Student: The target is bacterial ribosomal RNA small subunit methyltransferase E: MRIPRIYHPESLANVTQVQLSEDAANHVGRVLRMGEGQQIELFDGSNHIFPAQIVRADKKTISVQILDCQSANRESPLPIHLGQVISRGERMEFTIQKSVELGVSAITPLWSERCGVKLDGDRLAKKLQQWQKIAISACEQCGRNQIPLIRPLMKLADWCAEQDGSLKLNLHPRASYSIKTLPTPPAAGVRLLIGSEGGLSAEEIAQTAQLGFTDVLLGPRVLRTETAALSAITALQLTFGDLG

The starting binder is: DYREFFFDQIEKARDSGNKDYYDIFDKMREEFLEKFDDDGIDEEDLEDIFYSYFYIFEHYLLLFLRQ

The predicted pose of the binder on its target:
């Protein structure tokens, strides 16, 4: 059996023993039925891994002794900040899970004219927490030791107006440029805008262009939003990142 | 509440020996929607909640299914 990877939300630097969070204890103890003497691997988001051994396993709590600290940085050299217009169903969750596997650096959920989802108040706060937990779970699975941030929901125009020195890309089926012909991204990496199922309005496309976004095409077929996001990230990572 | 549902369901699948991922998924979804139907939440919203939690727990389900 593979040694399970468990995210710990506080720094493990100079820690010799720690009690797992309630959810981690449930996964390790209830789901995996692990107990004293068995090993797990912790990470705290610092690009370090912490081999650990279970020293106490009760029905509700698990404590582990940290055995070592090892540097393990598996981040892509290409920063990719995904701006994903929100959608209903599993598409957003699927996109988050898989874009983390592909090495995305940050994800901002976006609000646009044609998105079919309304999120506000306490429901938005809960959804953001759930999306961040999906990103954490994806890191536990894929081996990343740094957690990509799920940023607060932003209006499309506000996110597109942010200035961070990145190459700004809008994936659009009527674009005349391709990812293959892009210049090498700057050190700040790429901002990648992906619309919802309904796409961006003509006004929104014009506005993103005025805010410095280059329209790019990925192939001759119309891609669903989750396909577009993951295919674009793959192409960027293959061309400029760590999938090549 | 929602988290406990998913821990219980994965436990049940493990205890029953069911390793069919799609059968487990379908049963989890059906039981989730039925169990929380009376909470005054619209069915579309309830499905969104289901998927959010399912994607949080999926890794641990897959760890079980491999062995």

Tutor: Every structure and outcome we discuss is a computational prediction, with no assay behind it.

Student: The first round changes binder Tyr60 to Ala, in helix 3. Does that hurt or help binding?

Tutor: Tyr60 has no dependable contacts, since the starting binder cannot be placed reliably on the target. The substitution is predicted to hurt. The variant's position is just as uncertain, so contacts cannot say why.

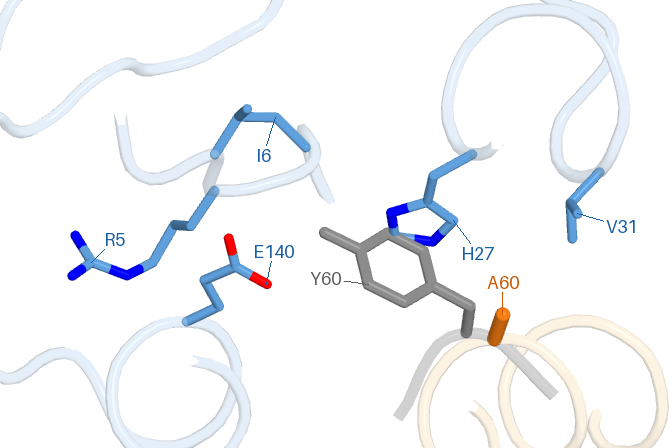
Tyr60 to Ala near target His27, Val31 and Glu140, with the old side chain gray, the new one orange and target residues blue. Only one of the repeated predictions is pictured each time, with dashes for its possible hydrogen bonds; a bond that most other predictions lack is treated as absent in the text.

Student: Is binding enhanced by Glu11 to Gly, in helix 1?

Tutor: Glu11 likewise has no known partners. Predicted binding is diminished, and the placement remains unsettled. Glycine may destabilize the helix. The starting design remains the running best.

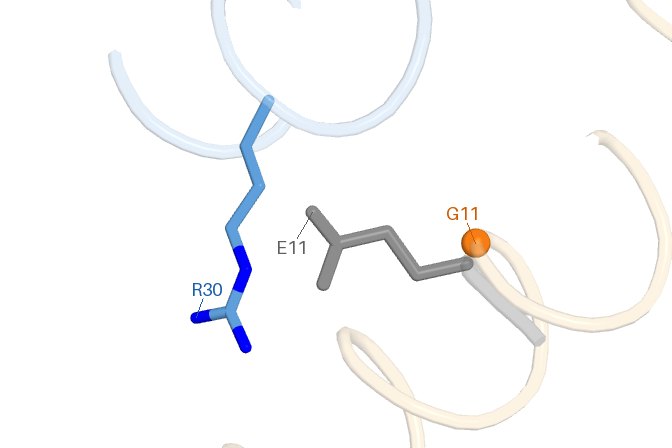
Glu11 to Gly near target Arg30.

Student: Does Leu63 to Asp, in helix 3, strengthen the binder's hold?

Tutor: Leu63's contacts are also unknown. Yes, predicted binding is far stronger, and this becomes the running best. The binder now takes a definite position, with Asp63 hydrogen bonding to target His27. A polar partner for that histidine probably helps anchor it, which leucine cannot do.

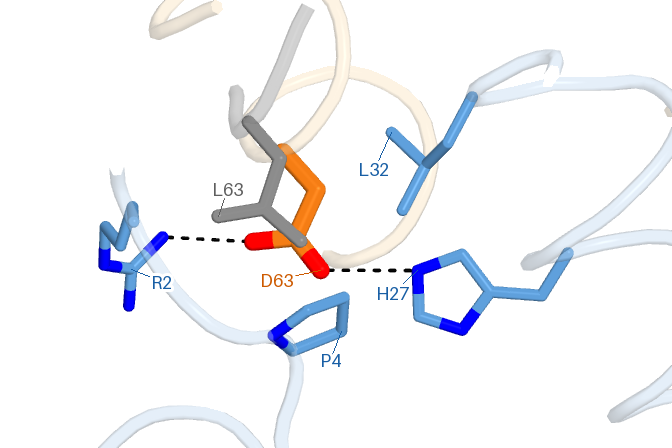
Leu63 to Asp near target Arg2, His27 and Leu32.

Student: Asp8 in helix 1 forms a salt bridge with target Arg30. Is the Asp8 to Asn variant going to bind worse?

Tutor: No, about equally in the prediction, so we keep Asp8. Asparagine hydrogen bonds to the same arginine, suggesting that a neutral polar group suffices here.

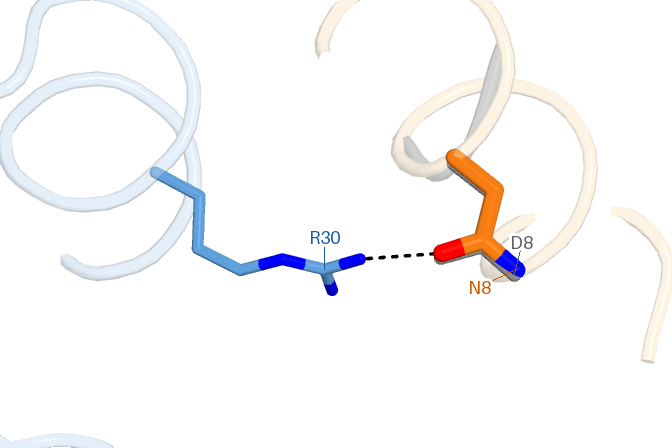
Asp8 to Asn beside target Arg30.

Student: Asp48 in helix 3 only grazes target Gly89 and Lys127. Does Asp48 to Gln hurt or help?

Tutor: It is predicted to hurt. Glutamine hydrogen bonds to target Glu93 and the Gly89 backbone, but binder Phe7, Asp45 and Glu58 lose contacts with target Arg30, Arg123 and Gln97, respectively. The local gain may come at the expense of the overall fit.

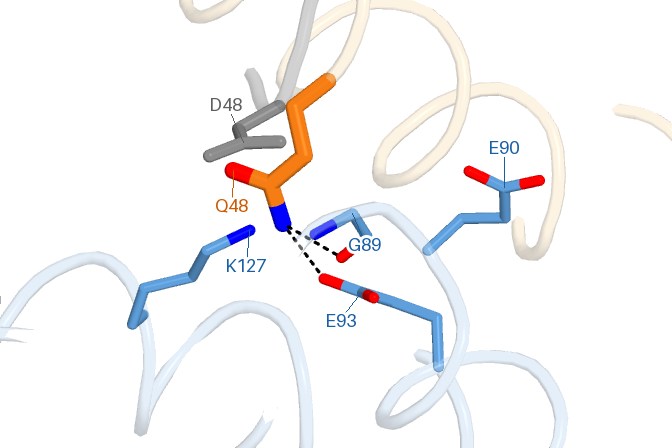
Asp48 to Gln near target Gly89, Glu93 and Lys127.

Student: Ile49, next door, has no consistent target contact. Is binding enhanced by Ile49 to Asp?

Tutor: Yes, predicted binding is enhanced, and Asp49 joins the running best. It forms a salt bridge with target Arg123 and a hydrogen bond with Gln130, while binder Asp45 also settles against Arg123. A carboxylate seems well matched to this basic, polar patch.

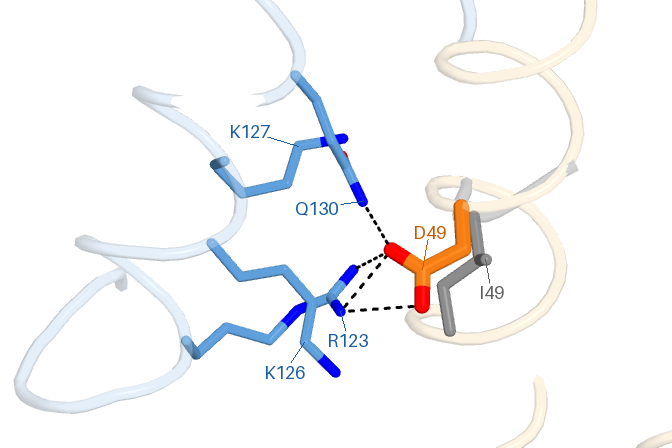
Ile49 to Asp near target Arg123, Lys127 and Gln130.

Student: Phe7 in helix 1 rests against target Asp23, Asn26, Arg30 and Val31. Does Phe7 to Ser strengthen the hold?

Tutor: No, modelled binding gets weaker. Serine offers just a hydrogen bond to Asn26, and binder Glu11 loses its salt bridge with target Arg33. One small polar group probably cannot replace the ring's broad coverage.

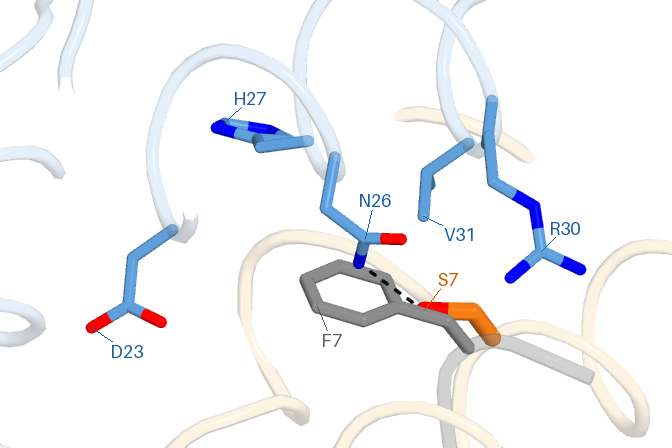
Phe7 to Ser near target Asp23, Asn26, Arg30 and Val31.

Student: In the running best, Tyr60 lies against target His27. Is Tyr60 to Ala going to bind worse in this setting?

Tutor: No, it is predicted to bind better, and we carry it forward. Alanine still touches His27, and binder Asp63 gains contact with target Leu32, although binder Asp8 loses its salt bridge. Less bulk may let the helix seat more closely. The same substitution was unfavorable in the starting design, so its value depends on the surrounding sequence.

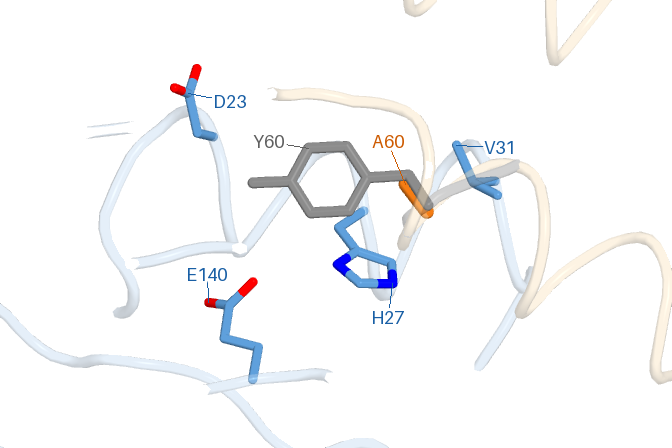
Tyr60 to Ala near target Asp23, His27 and Val31.

Student: Glu11 forms salt bridges with target Arg30 and Arg33. Ile56 in helix 3 nestles against target Gln130, Lys133 and Ile134, and its backbone hydrogen bonds to Ser137. Do Glu11 to Leu and Ile56 to Glu together hurt or help?

Tutor: They are predicted to hurt. Leu11 touches Arg30 but cannot form salt bridges. Glu56 hydrogen bonds to Gln130, yet loses Ile134 and brings negative charge near target Asp23. Either substitution could be responsible.

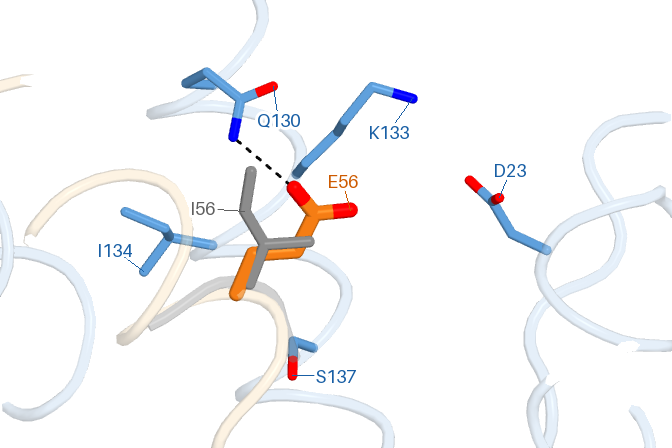
Ile56 to Glu near target Asp23, Gln130, Lys133 and Ile134.

Student: Ser52 in helix 3 hydrogen bonds to target Glu93, Lys127 and Gln130. Is binding enhanced by Ser52 to Ala?

Tutor: No, it is essentially unaltered in the prediction, and Ser52 stays. Alanine loses those bonds but still sits against Gln130. Perhaps they contribute little overall, or contacts gained elsewhere compensate, such as binder Asp8 pairing with target Arg30 again.

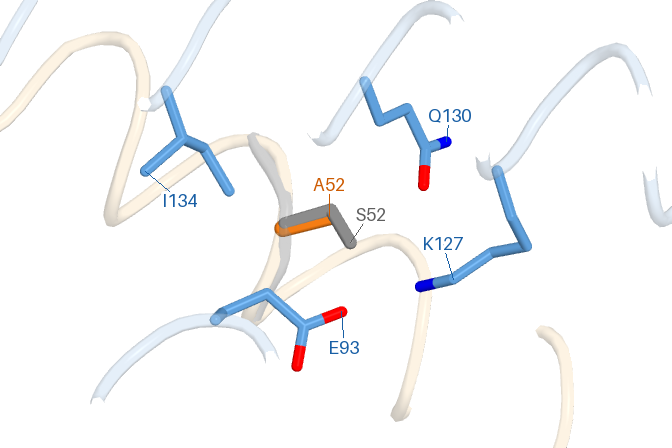
Ser52 to Ala near target Glu93, Lys127 and Gln130.

Student: Ile10 in helix 1 leans on target Val31. Does Ile10 to Asn strengthen the hold?

Tutor: No, computed binding gets weaker. Asparagine still reaches Val31, but an amide is likely a poorer partner for a hydrophobic side chain. Binder Arg14 also loses its hydrogen bond to that valine's backbone.

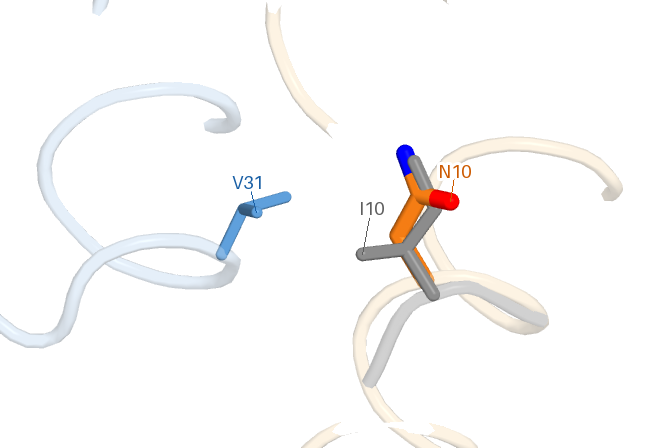
Ile10 to Asn beside target Val31.

Student: Besides making that bond, Arg14 lies against the similarly charged target Arg33. Tyr55 in helix 3 hydrogen bonds to target Glu90 and fits among Glu93, Phe94, Gln97 and Ile134. Is a variant with Arg14 to Gly and Tyr55 to Trp going to bind worse?

Tutor: Yes, far worse by prediction. Gly14 scarcely reaches Arg33, and binder Glu11 loses its salt bridge there. Trp55 keeps the tyrosine's partners. Glycine may loosen helix 1, or tryptophan may fit awkwardly, but the pair cannot be separated.

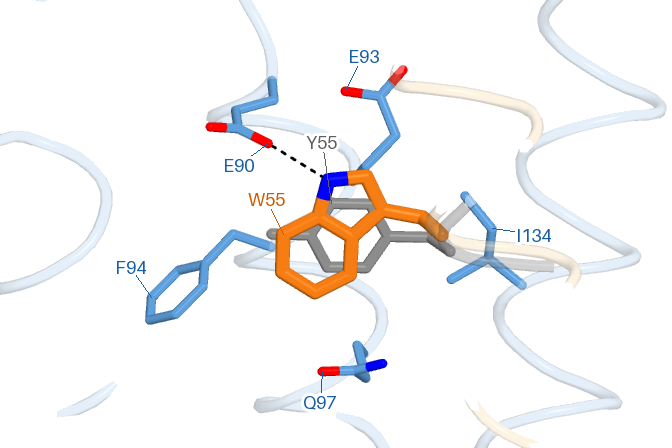
Tyr55 to Trp among target Glu90, Glu93, Phe94, Gln97 and Ile134.

Student: Ala60 touches target His27. Does Ala60 to Asn hurt or help?

Tutor: Neither, in the prediction, so Ala60 stays. Asparagine adds a hydrogen bond to His27, while binder Asp63 loses target Leu32 and binder Tyr55 loses its bond to target Glu90. These may cancel out. The position appears to accept modest side chains more readily than tyrosine.

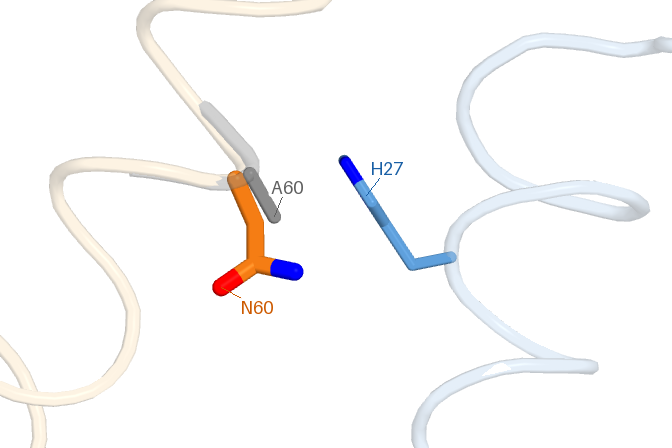
Ala60 to Asn beside target His27.

Student: Arg14 still meets target Val31 and Arg33, and His59 in helix 3 rests on target Glu140 and Gln141. Is binding enhanced by Arg14 to Val with His59 to Ser?

Tutor: Yes, predicted binding is enhanced, and both enter the running best. Val14 contacts Val31 and Arg33 without the charge repulsion, and unlike glycine it offers a hydrophobic surface. Ser59 hydrogen bonds to Glu140 and Gln141. Both look plausible, but neither can be credited alone.

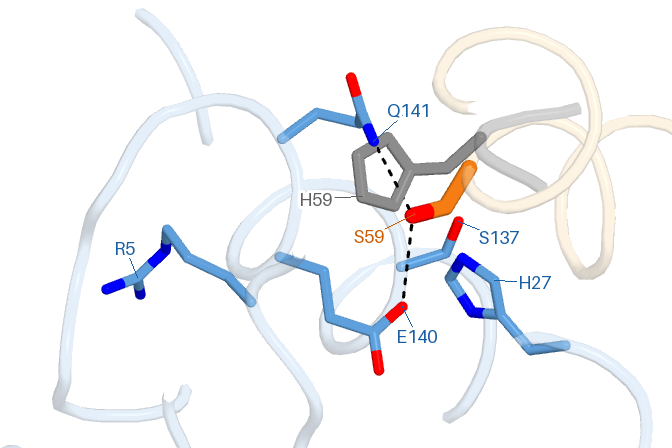
His59 to Ser near target Ser137, Glu140 and Gln141.

Student: Asp45 in helix 3 lies against target Arg123 and makes a backbone hydrogen bond to it. Does Asp45 to Glu strengthen the hold?

Tutor: No, predicted binding stays roughly where it was, and we keep Asp45. Glutamate hardly touches Arg123, so that contact seems dispensable, perhaps because binder Asp49 already pairs with the arginine.

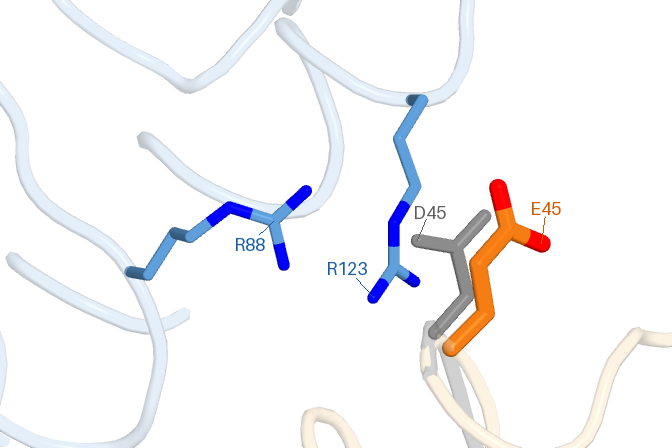
Asp45 to Glu near target Arg88 and Arg123.

Student: Asp49 has that salt bridge and its hydrogen bond to target Gln130. Is Asp49 to Leu going to bind worse?

Tutor: Yes, worse in the prediction. Leucine only brushes Gln130, and binder Asp45 and Tyr53 lose their contacts with target Arg123 and Gln130. As with isoleucine, a hydrophobic side chain seems a poor match here.

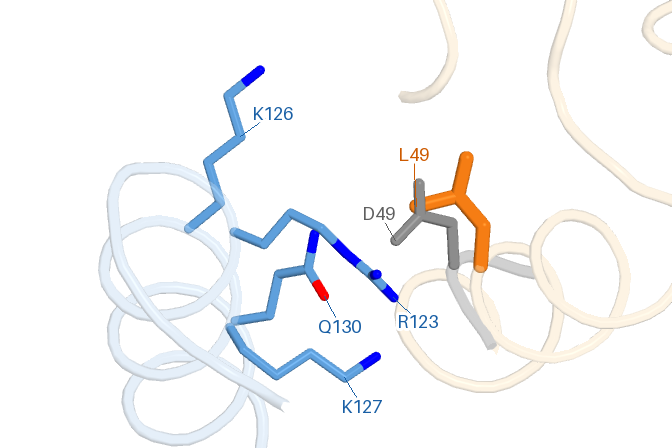
Asp49 to Leu near target Arg123, Lys127 and Gln130.

Student: Which design is best overall?

Tutor: The one combining Arg14 to Val, Ile49 to Asp, His59 to Ser, Tyr60 to Ala and Leu63 to Asp. It is predicted to bind far better than the start, with a well-defined interface: DYREFFFDQIEKAVDSGNKDYYDIFDKMREEFLEKFDDDGIDEEDLEDDFYSYFYIFESALLDFLRQ

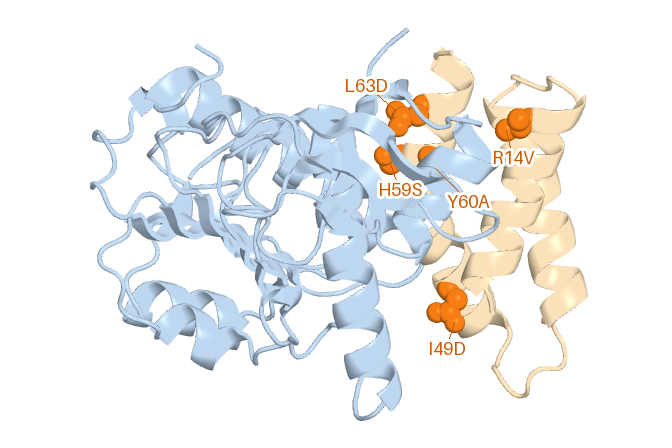
The final complex, with the target pale blue, the binder pale orange and side chains that differ from the start as orange spheres.

Student: What does this target want from a binder?

Tutor: On binder helix 3, the predictions favor Asp63 facing target His27, Asp49 facing target Arg123 and Gln130, and a small residue at 60. They also favor Ser59 together with Val14. Binder Tyr55 and Ile56 pack around target Ile134, though neither was changed alone.

On helix 1, they favor hydrophobic Phe7 and Ile10 against target Val31, with acidic residues such as Glu11 facing target Arg30 and Arg33. Binder positions 8, 45 and 52 tolerate conservative substitutions.

The predictions argue against hydrophobic residues at 49, leucine at 63, glutamine at 48, and small polar replacements at 7 and 10. Glycine in helix 1 also looks risky, and an added hydrogen bond seems to gain little when it displaces other contacts.